The target was a putative hemerythrin family protein from Magnetofaba australis.

Target sequence: MWRDEEFSVGVASLDEQHKGLFSAFMNLGQSIENVYDDKALGVMLNLLFIQMEGYVKTHLRYEELLLEKWSFPELEAHKQKHDLLENELAAYKKCLDAAEDEQKKAIAQQISLFMERWLINHIQGDDRAYGPHLRKMGVV

Starting binder sequence: DAFEVLARLFRLIARISRFRHRRRRGRGSRGEDRRERREIEDEFREVLYEMRRNFPPEEARRRLEILREFLEDYGSDGESLLEILDQQ

Computed backbone of the complex, before any changes:
Amino acid sequence: MWRDEEFSVGVASLDEQHKGLFSAFMNLGQSIENVYDDKALGVMLNLLFIQMEGYVKTHLRYEELLLEKWSFPELEAHKQKHDLLENELAAYKKCLDAAEDEQKKAIAQQISLFMERWLINHIQGDDRAYGPHLRKMGVV
Amino acid sequence: DAFEVLARLFRLIARISRFRHRRRRGRGSRGEDRRERREIEDEFREVLYEMRRNFPPEEARRRLEILREFLEDYGSDGESLLEILDQQ
Repeated sequence: MWRDEEFSVGVASLDEQHKGLFSAFMNLGQSIENVYDDKALGVMLNLLFIQMEGYVKTHLRYEELLLEKWSFPELEAHKQKHDLLENELAAYKKCLDAAEDEQKKAIAQQISLFMERWLINHIQGDDRAYGPHLRKMGVV
Repeated sequence: DAFEVLARLFRLIARISRFRHRRRRGRGSRGEDRRERREIEDEFREVLYEMRRNFPPEEARRRLEILREFLEDYGSDGESLLEILDQQ
């Protein structure tokens, strides 16, 4: 559940993108409990990985460019966190591609928990790390 | 936005899966089934509209092909949705 006092980084464009991710991952968790066949689960995961591919290209790059533009001191450490996400998603993709149909629900649950935890930690870490810097620079 | 479209897709896919499951087990009345099918079809049309608005054409096509494969695997339960998809 999105709560501004917990998750806002103080930059509207980033907050909107984070809210969308929150909604997607919450719905994935709920949908996993209600899905009755592995084909539905497989299509959800395929769509998730396509969306995450787009997410890396768009949101993470936007974030990095914004931090570069405003000279965030820990930019390289922040990029390394983004690289770790990409590596973890690639590892989950390989695991999913190799999995038998009856294993896919458990893997999807692991991915859902990973993404939820990652997103929460990313947002709350970003508010602590770059949010004050960007607000000081007048980024809104 | 792109992630809100994804969230709608997940809810729709789960709803389609749940509807197919009930039908294959012989649960639900004919009236309930007609209403649920109509609601799924309406939501599918809205999702297609949102995809065209929120993605470049090639990115929308990529996602629609994934949905097409899913619906094709559902056989008769997917036919009306495939017809909606083809009416583009």

All structures and shifts in binding were computed predictions, and none was checked by experiment.

The first round tried S17E+R20L in the binder's first helix. S17 had hydrogen-bonded to the target's D37, while R20 had no lasting contact. The pair scored below the starting design, which remained the baseline. E17 lay against the target's D37 and A40, and the binder's Y74 lost its own hydrogen bond to D37. Repulsion between neighboring carboxylates was a likely cause.

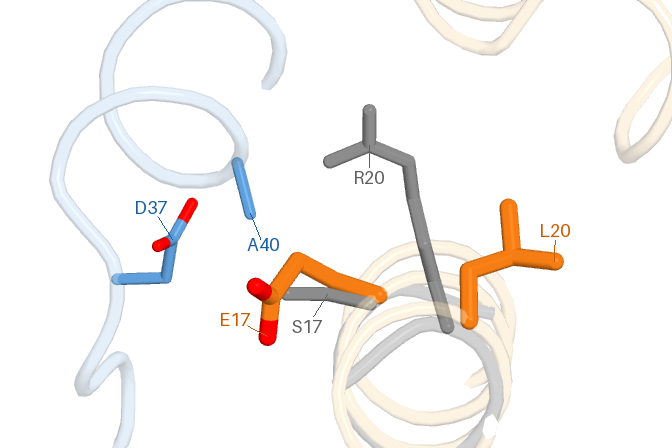
S17E+R20L near target D37 and A40, with the old binder overlaid on the new pose, old side chains in gray, new ones in orange and target residues in blue. Dashes in these pictures mark polar contacts in a single prediction; a bond that most other predictions lack is treated as absent in the text.

Round two made R63Q+D73V in the third helix. R63 had touched the target's L47 and hydrogen-bonded to its Q51, and D73 had rested against its K39. The result was computed to be strongly unfavorable. Both new residues kept those neighbors, but the bond to Q51 disappeared, as did the one from binder S17 to target D37. These polar losses may have contributed, though neither change was tested alone.

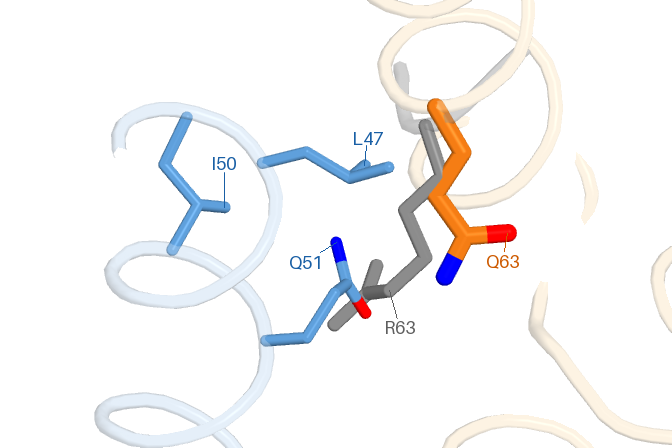
R63Q beside target L47, I50 and Q51.

Next came A2Q+F55L. A2, in the first helix, had grazed the target's Q51, and F55, in a loop, had leaned on it. This design scored about level with the baseline. Q2 gained a hydrogen bond to Q51 while L55 lost contact, so the effects may have cancelled. Neither change was kept.

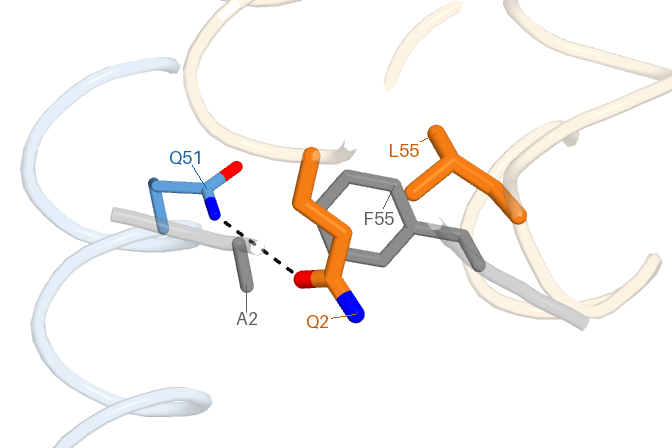
A2Q+F55L around target Q51.

Round four brought E4Y+A7G to the first helix, where E4 had no regular partner and A7 had sat against the target's N27. The pair was computed to be favorable and became the baseline. Y4 made no stable contact in this model and G7 only brushed N27, but binder F3 now reached target M52, and binder F10 reached N27. Removing a methyl group perhaps let the helix settle closer.

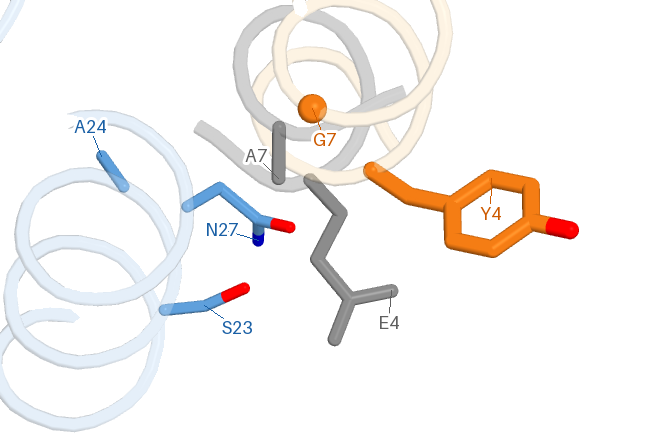
E4Y+A7G with target S23, A24 and N27.

Round five tested R18F+R63F. R18, in the first helix, had lain against the target's Y36, and R63 still met its L47 and Q51. The design scored far below the baseline. F18 stayed on Y36, while F63 touched L47 and I50 without bonding to Q51, and binder I66 lost contact with I50. The rigid ring at 63 may have disturbed the packing around it.

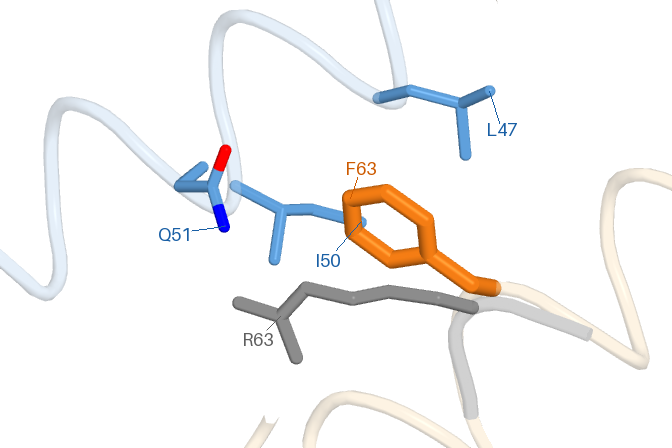
R63F among target L47, I50 and Q51.

Round six combined R63S+F70L, replacing that same arginine and a third-helix phenylalanine that had covered the target's K39, A40 and V43. It scored above the baseline, and both changes were carried forward. L70 kept those partners, S63 made only glancing contacts, and binder E59 and S17 gained contact with target I50 and V35, respectively. Smaller side chains possibly let the helices seat better, although binder I66 lost some packing. The arginine's hydrogen bond was evidently dispensable here.

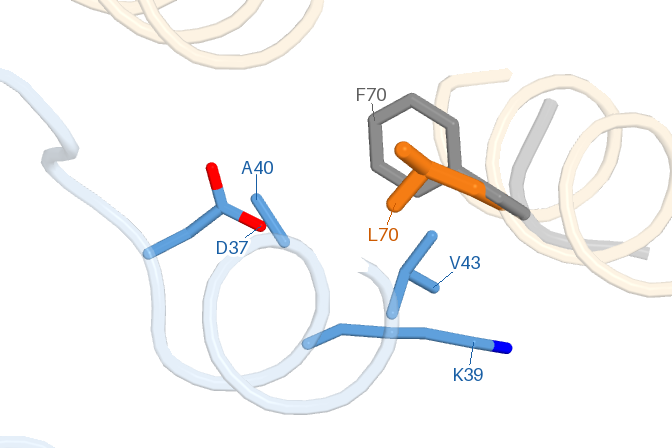
F70L facing target D37, K39, A40 and V43.

Round seven introduced F3H+R11D in the first helix. F3 had filled a patch formed by the target's G20, L21, A24, Q51, M52 and Y55, and R11 had hydrogen-bonded to its N27 and, through backbone, S31. The pair was computed to be unfavorable. H3 retained only G20 and Y55, and D11 bonded to S31 but left N27. Either loss could have mattered.

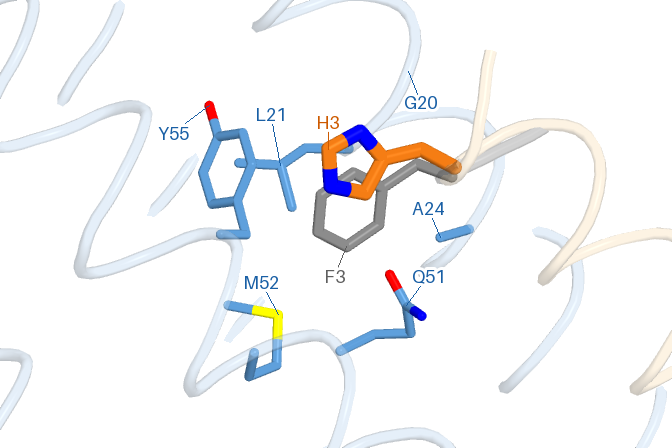
F3H with target G20, L21, A24, Q51, M52 and Y55.

In round eight, R18G+R62A removed the arginine on the target's Y36 and a third-helix arginine that had touched its I50 and formed a salt bridge with its E53. The computed outcome was essentially neutral, and the baseline stood. G18 and A62 scarcely reached Y36 and I50, suggesting that neither long side chain had contributed much.

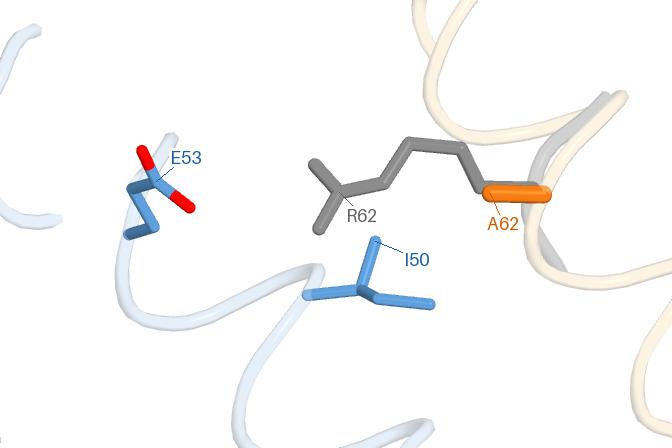
R62A near target I50 and E53.

Round nine tried R18Q+L67M. R18 had rested on the target's Y36, and L67, in the third helix, had skimmed its V43 and L47. The design scored on a par with the baseline and was set aside. Q18 touched both N34 and Y36, and M67 remained peripheral, which fitted with both sites tolerating some variation.

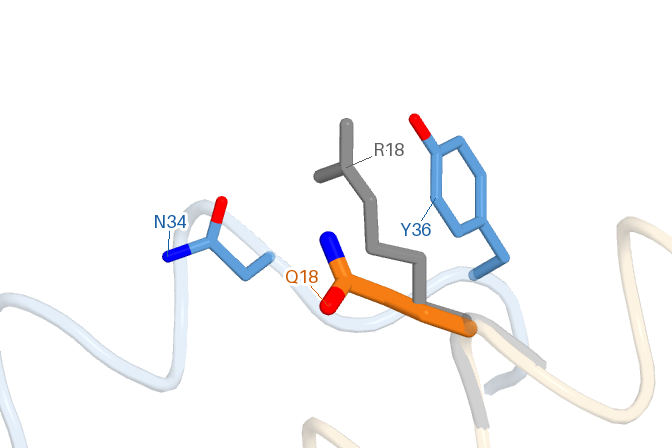
R18Q beside target N34 and Y36.

Round ten made F3I+L70A. F3 had occupied the patch around the target's A24, and L70 had spanned its K39, A40 and V43. This scored far below the baseline. I3 lost Q51 and M52, A70 reached only K39, and binder F10 slipped off target A24 and N27. Thinner packing on both helices was a plausible explanation.

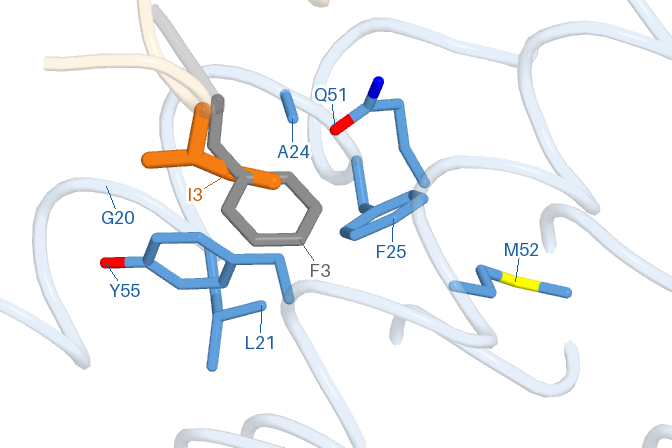
F3I with target G20, L21, A24, F25, Q51, M52 and Y55.

Then came F10N+F55Q. F10, in the first helix, had nestled among the target's A24, N27, L28, M44 and L48, while F55 had leaned on its Q51. The pair was computed to be highly unfavorable. N10 kept only M44, and Q55 hardly met Q51. A small polar amide was probably a poor substitute for a ring in such a hydrophobic hollow.

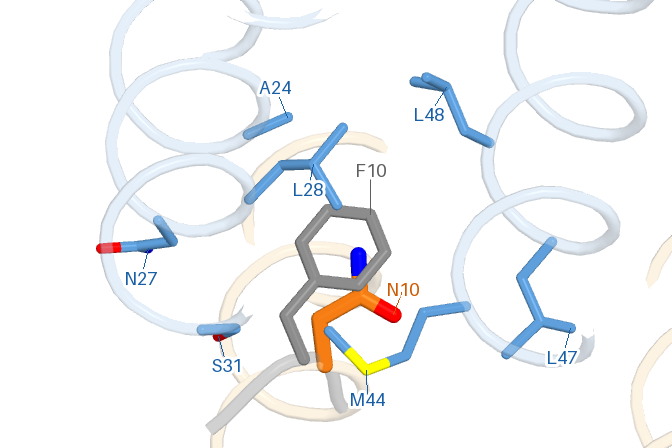
F10N amid target A24, N27, L28, S31, M44, L47 and L48.

Round twelve tested Y4F+F55I. In the current baseline, Y4 lay along the target's K19, G20 and S23, with F55 still on its Q51. The design scored below the baseline. F4 preserved the tyrosine's contacts, whereas I55 largely withdrew from Q51. Since losing that contact had been tolerated in round three, the contacts gave no clear explanation.

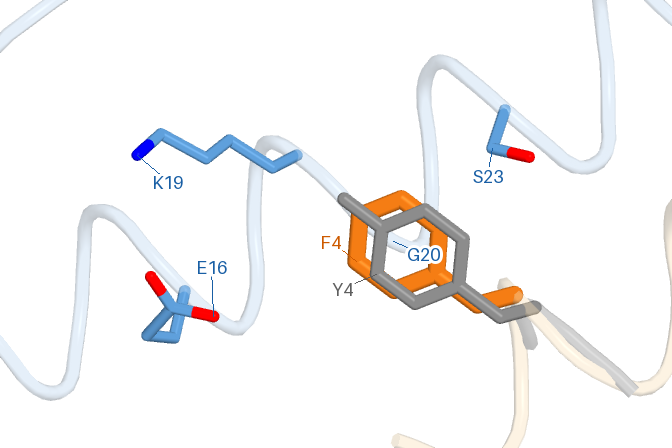
Y4F alongside target E16, K19, G20 and S23.

Round thirteen paired S29T+D73E. S29 had sat in a loop without a consistent partner, and D73 had formed a salt bridge with the target's K39. The result was computed to be about neutral, and neither change was adopted. T29 stayed uninvolved and E73 only brushed K39, so the bridge appeared to matter little.

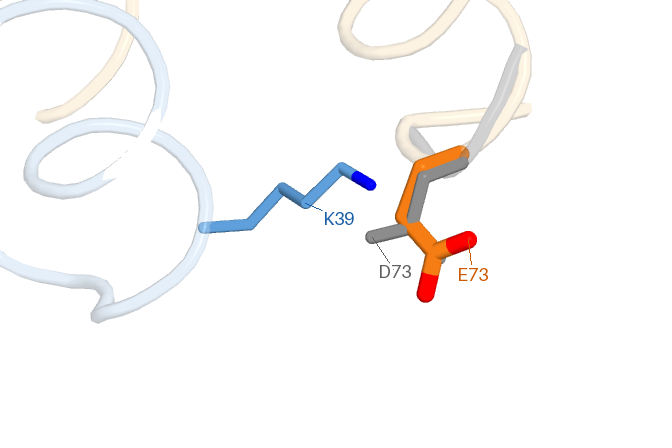
D73E next to target K39.

Round fourteen brought I13Q+F55M. I13, in the first helix, had pressed against the target's A40 and M44, and F55 against its Q51. The design scored far below the baseline. The binder could not be placed reliably, so its new contacts were unknown. A polar group on that nonpolar surface was one possible cause.

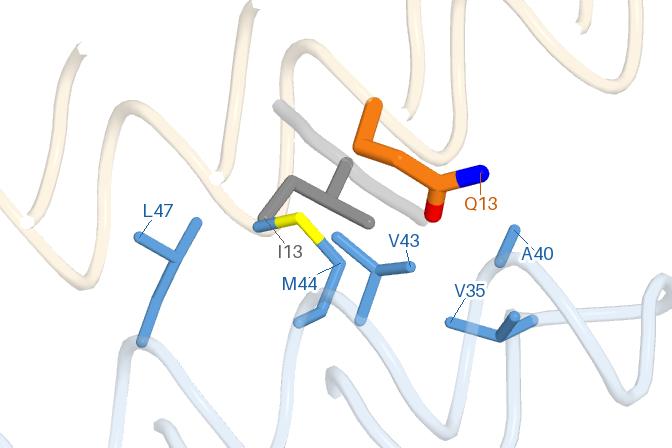
I13Q with target V35, A40, V43, M44 and L47.

Round fifteen tried R18Y+L70E, where R18 had met the target's Y36 and L70 its K39, A40 and V43. This was computed to be strongly unfavorable. Y18 stayed on Y36, and E70 formed a salt bridge with K39 and kept V43 but lost A40. The bridge probably did not repay the cost of placing a charge against nonpolar residues.

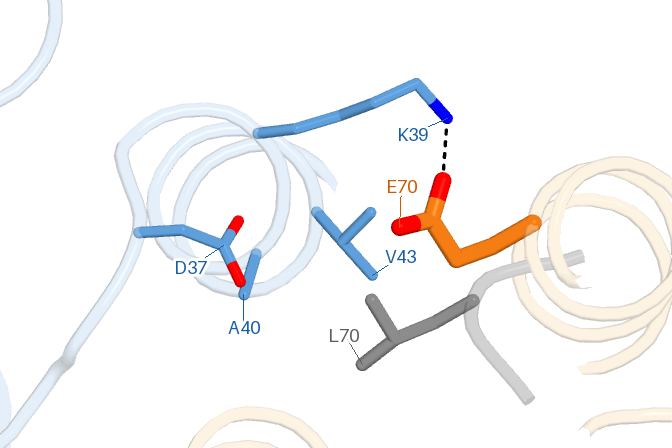
L70E facing target D37, K39, A40 and V43.

Round sixteen made F3W+R62Q. F3 had filled its patch around the target's A24, and R62 had engaged target I50 and E53. The design scored about even with the baseline, which was retained. W3 kept all the phenylalanine's partners, and Q62 held I50 without the salt bridge. The patch apparently had room for a larger ring.

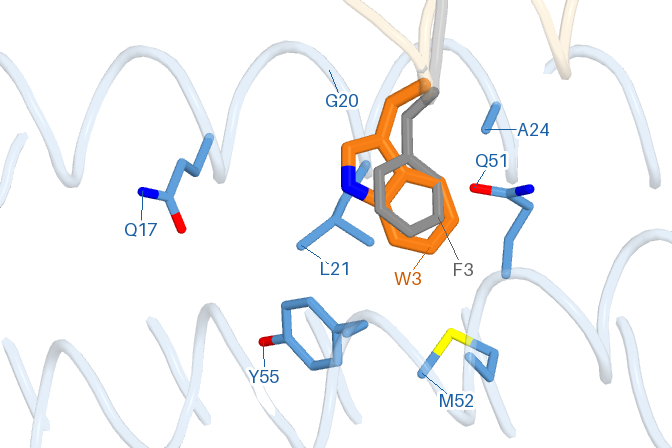
F3W with target Q17, G20, L21, A24, Q51, M52 and Y55.

Round seventeen combined F3S+I66M, replacing the ring in that same patch and a third-helix isoleucine that had touched the target's V43. The computed outcome was roughly unchanged, and the baseline stayed. S3 kept only G20, but binder A2 and L6 reached target Y55, L6 also met M52, and M66 spread across N46, L47 and I50. These gains may have offset the missing ring.

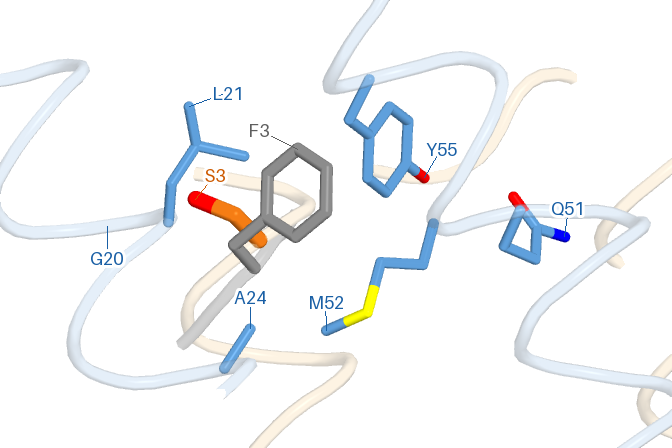
F3S with target G20, L21, A24, Q51, M52 and Y55.

The best design overall came from round six. It carried E4Y+A7G+R63S+F70L and scored far above the start, with a confidently predicted interface.

Final binder sequence: DAFYVLGRLFRLIARISRFRHRRRRGRGSRGEDRRERREIEDEFREVLYEMRRNFPPEEARRSLEILRELLEDYGSDGESLLEILDQQ

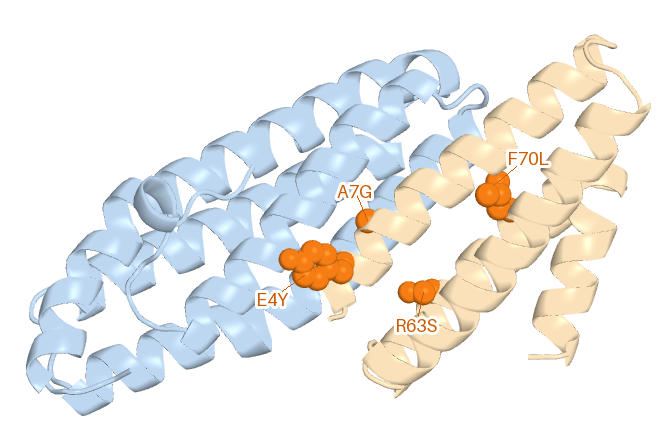
The final complex, with the target in pale blue, the binder in pale orange and the side chains changed by E4Y+A7G+R63S+F70L as orange spheres.

Taken together, the predictions favored a binder that laid hydrophobic side chains from its first and third helices across this target. That meant F10 in the hollow by the target's L28, M44 and L48, I13 on its A40 and M44, and L70 on its A40 and V43. Binder position 3 suited phenylalanine or tryptophan, though serine was tolerated alongside I66M. The favored designs also had tyrosine at 4, small residues at 7 and 63, and hydrogen bonds from R11 to the target's N27 and from S17 and Y74 to its D37. The salt bridges from binder positions 62 and 73 seemed optional.

Because changes always came in pairs, each preference remained an inference. With that caution, the predictions argued against an acid at binder position 17, polar residues at 10 or 13, alanine or glutamate at 70, and glutamine or phenylalanine at 63. They favored preserving nonpolar coverage over trading it for a salt bridge.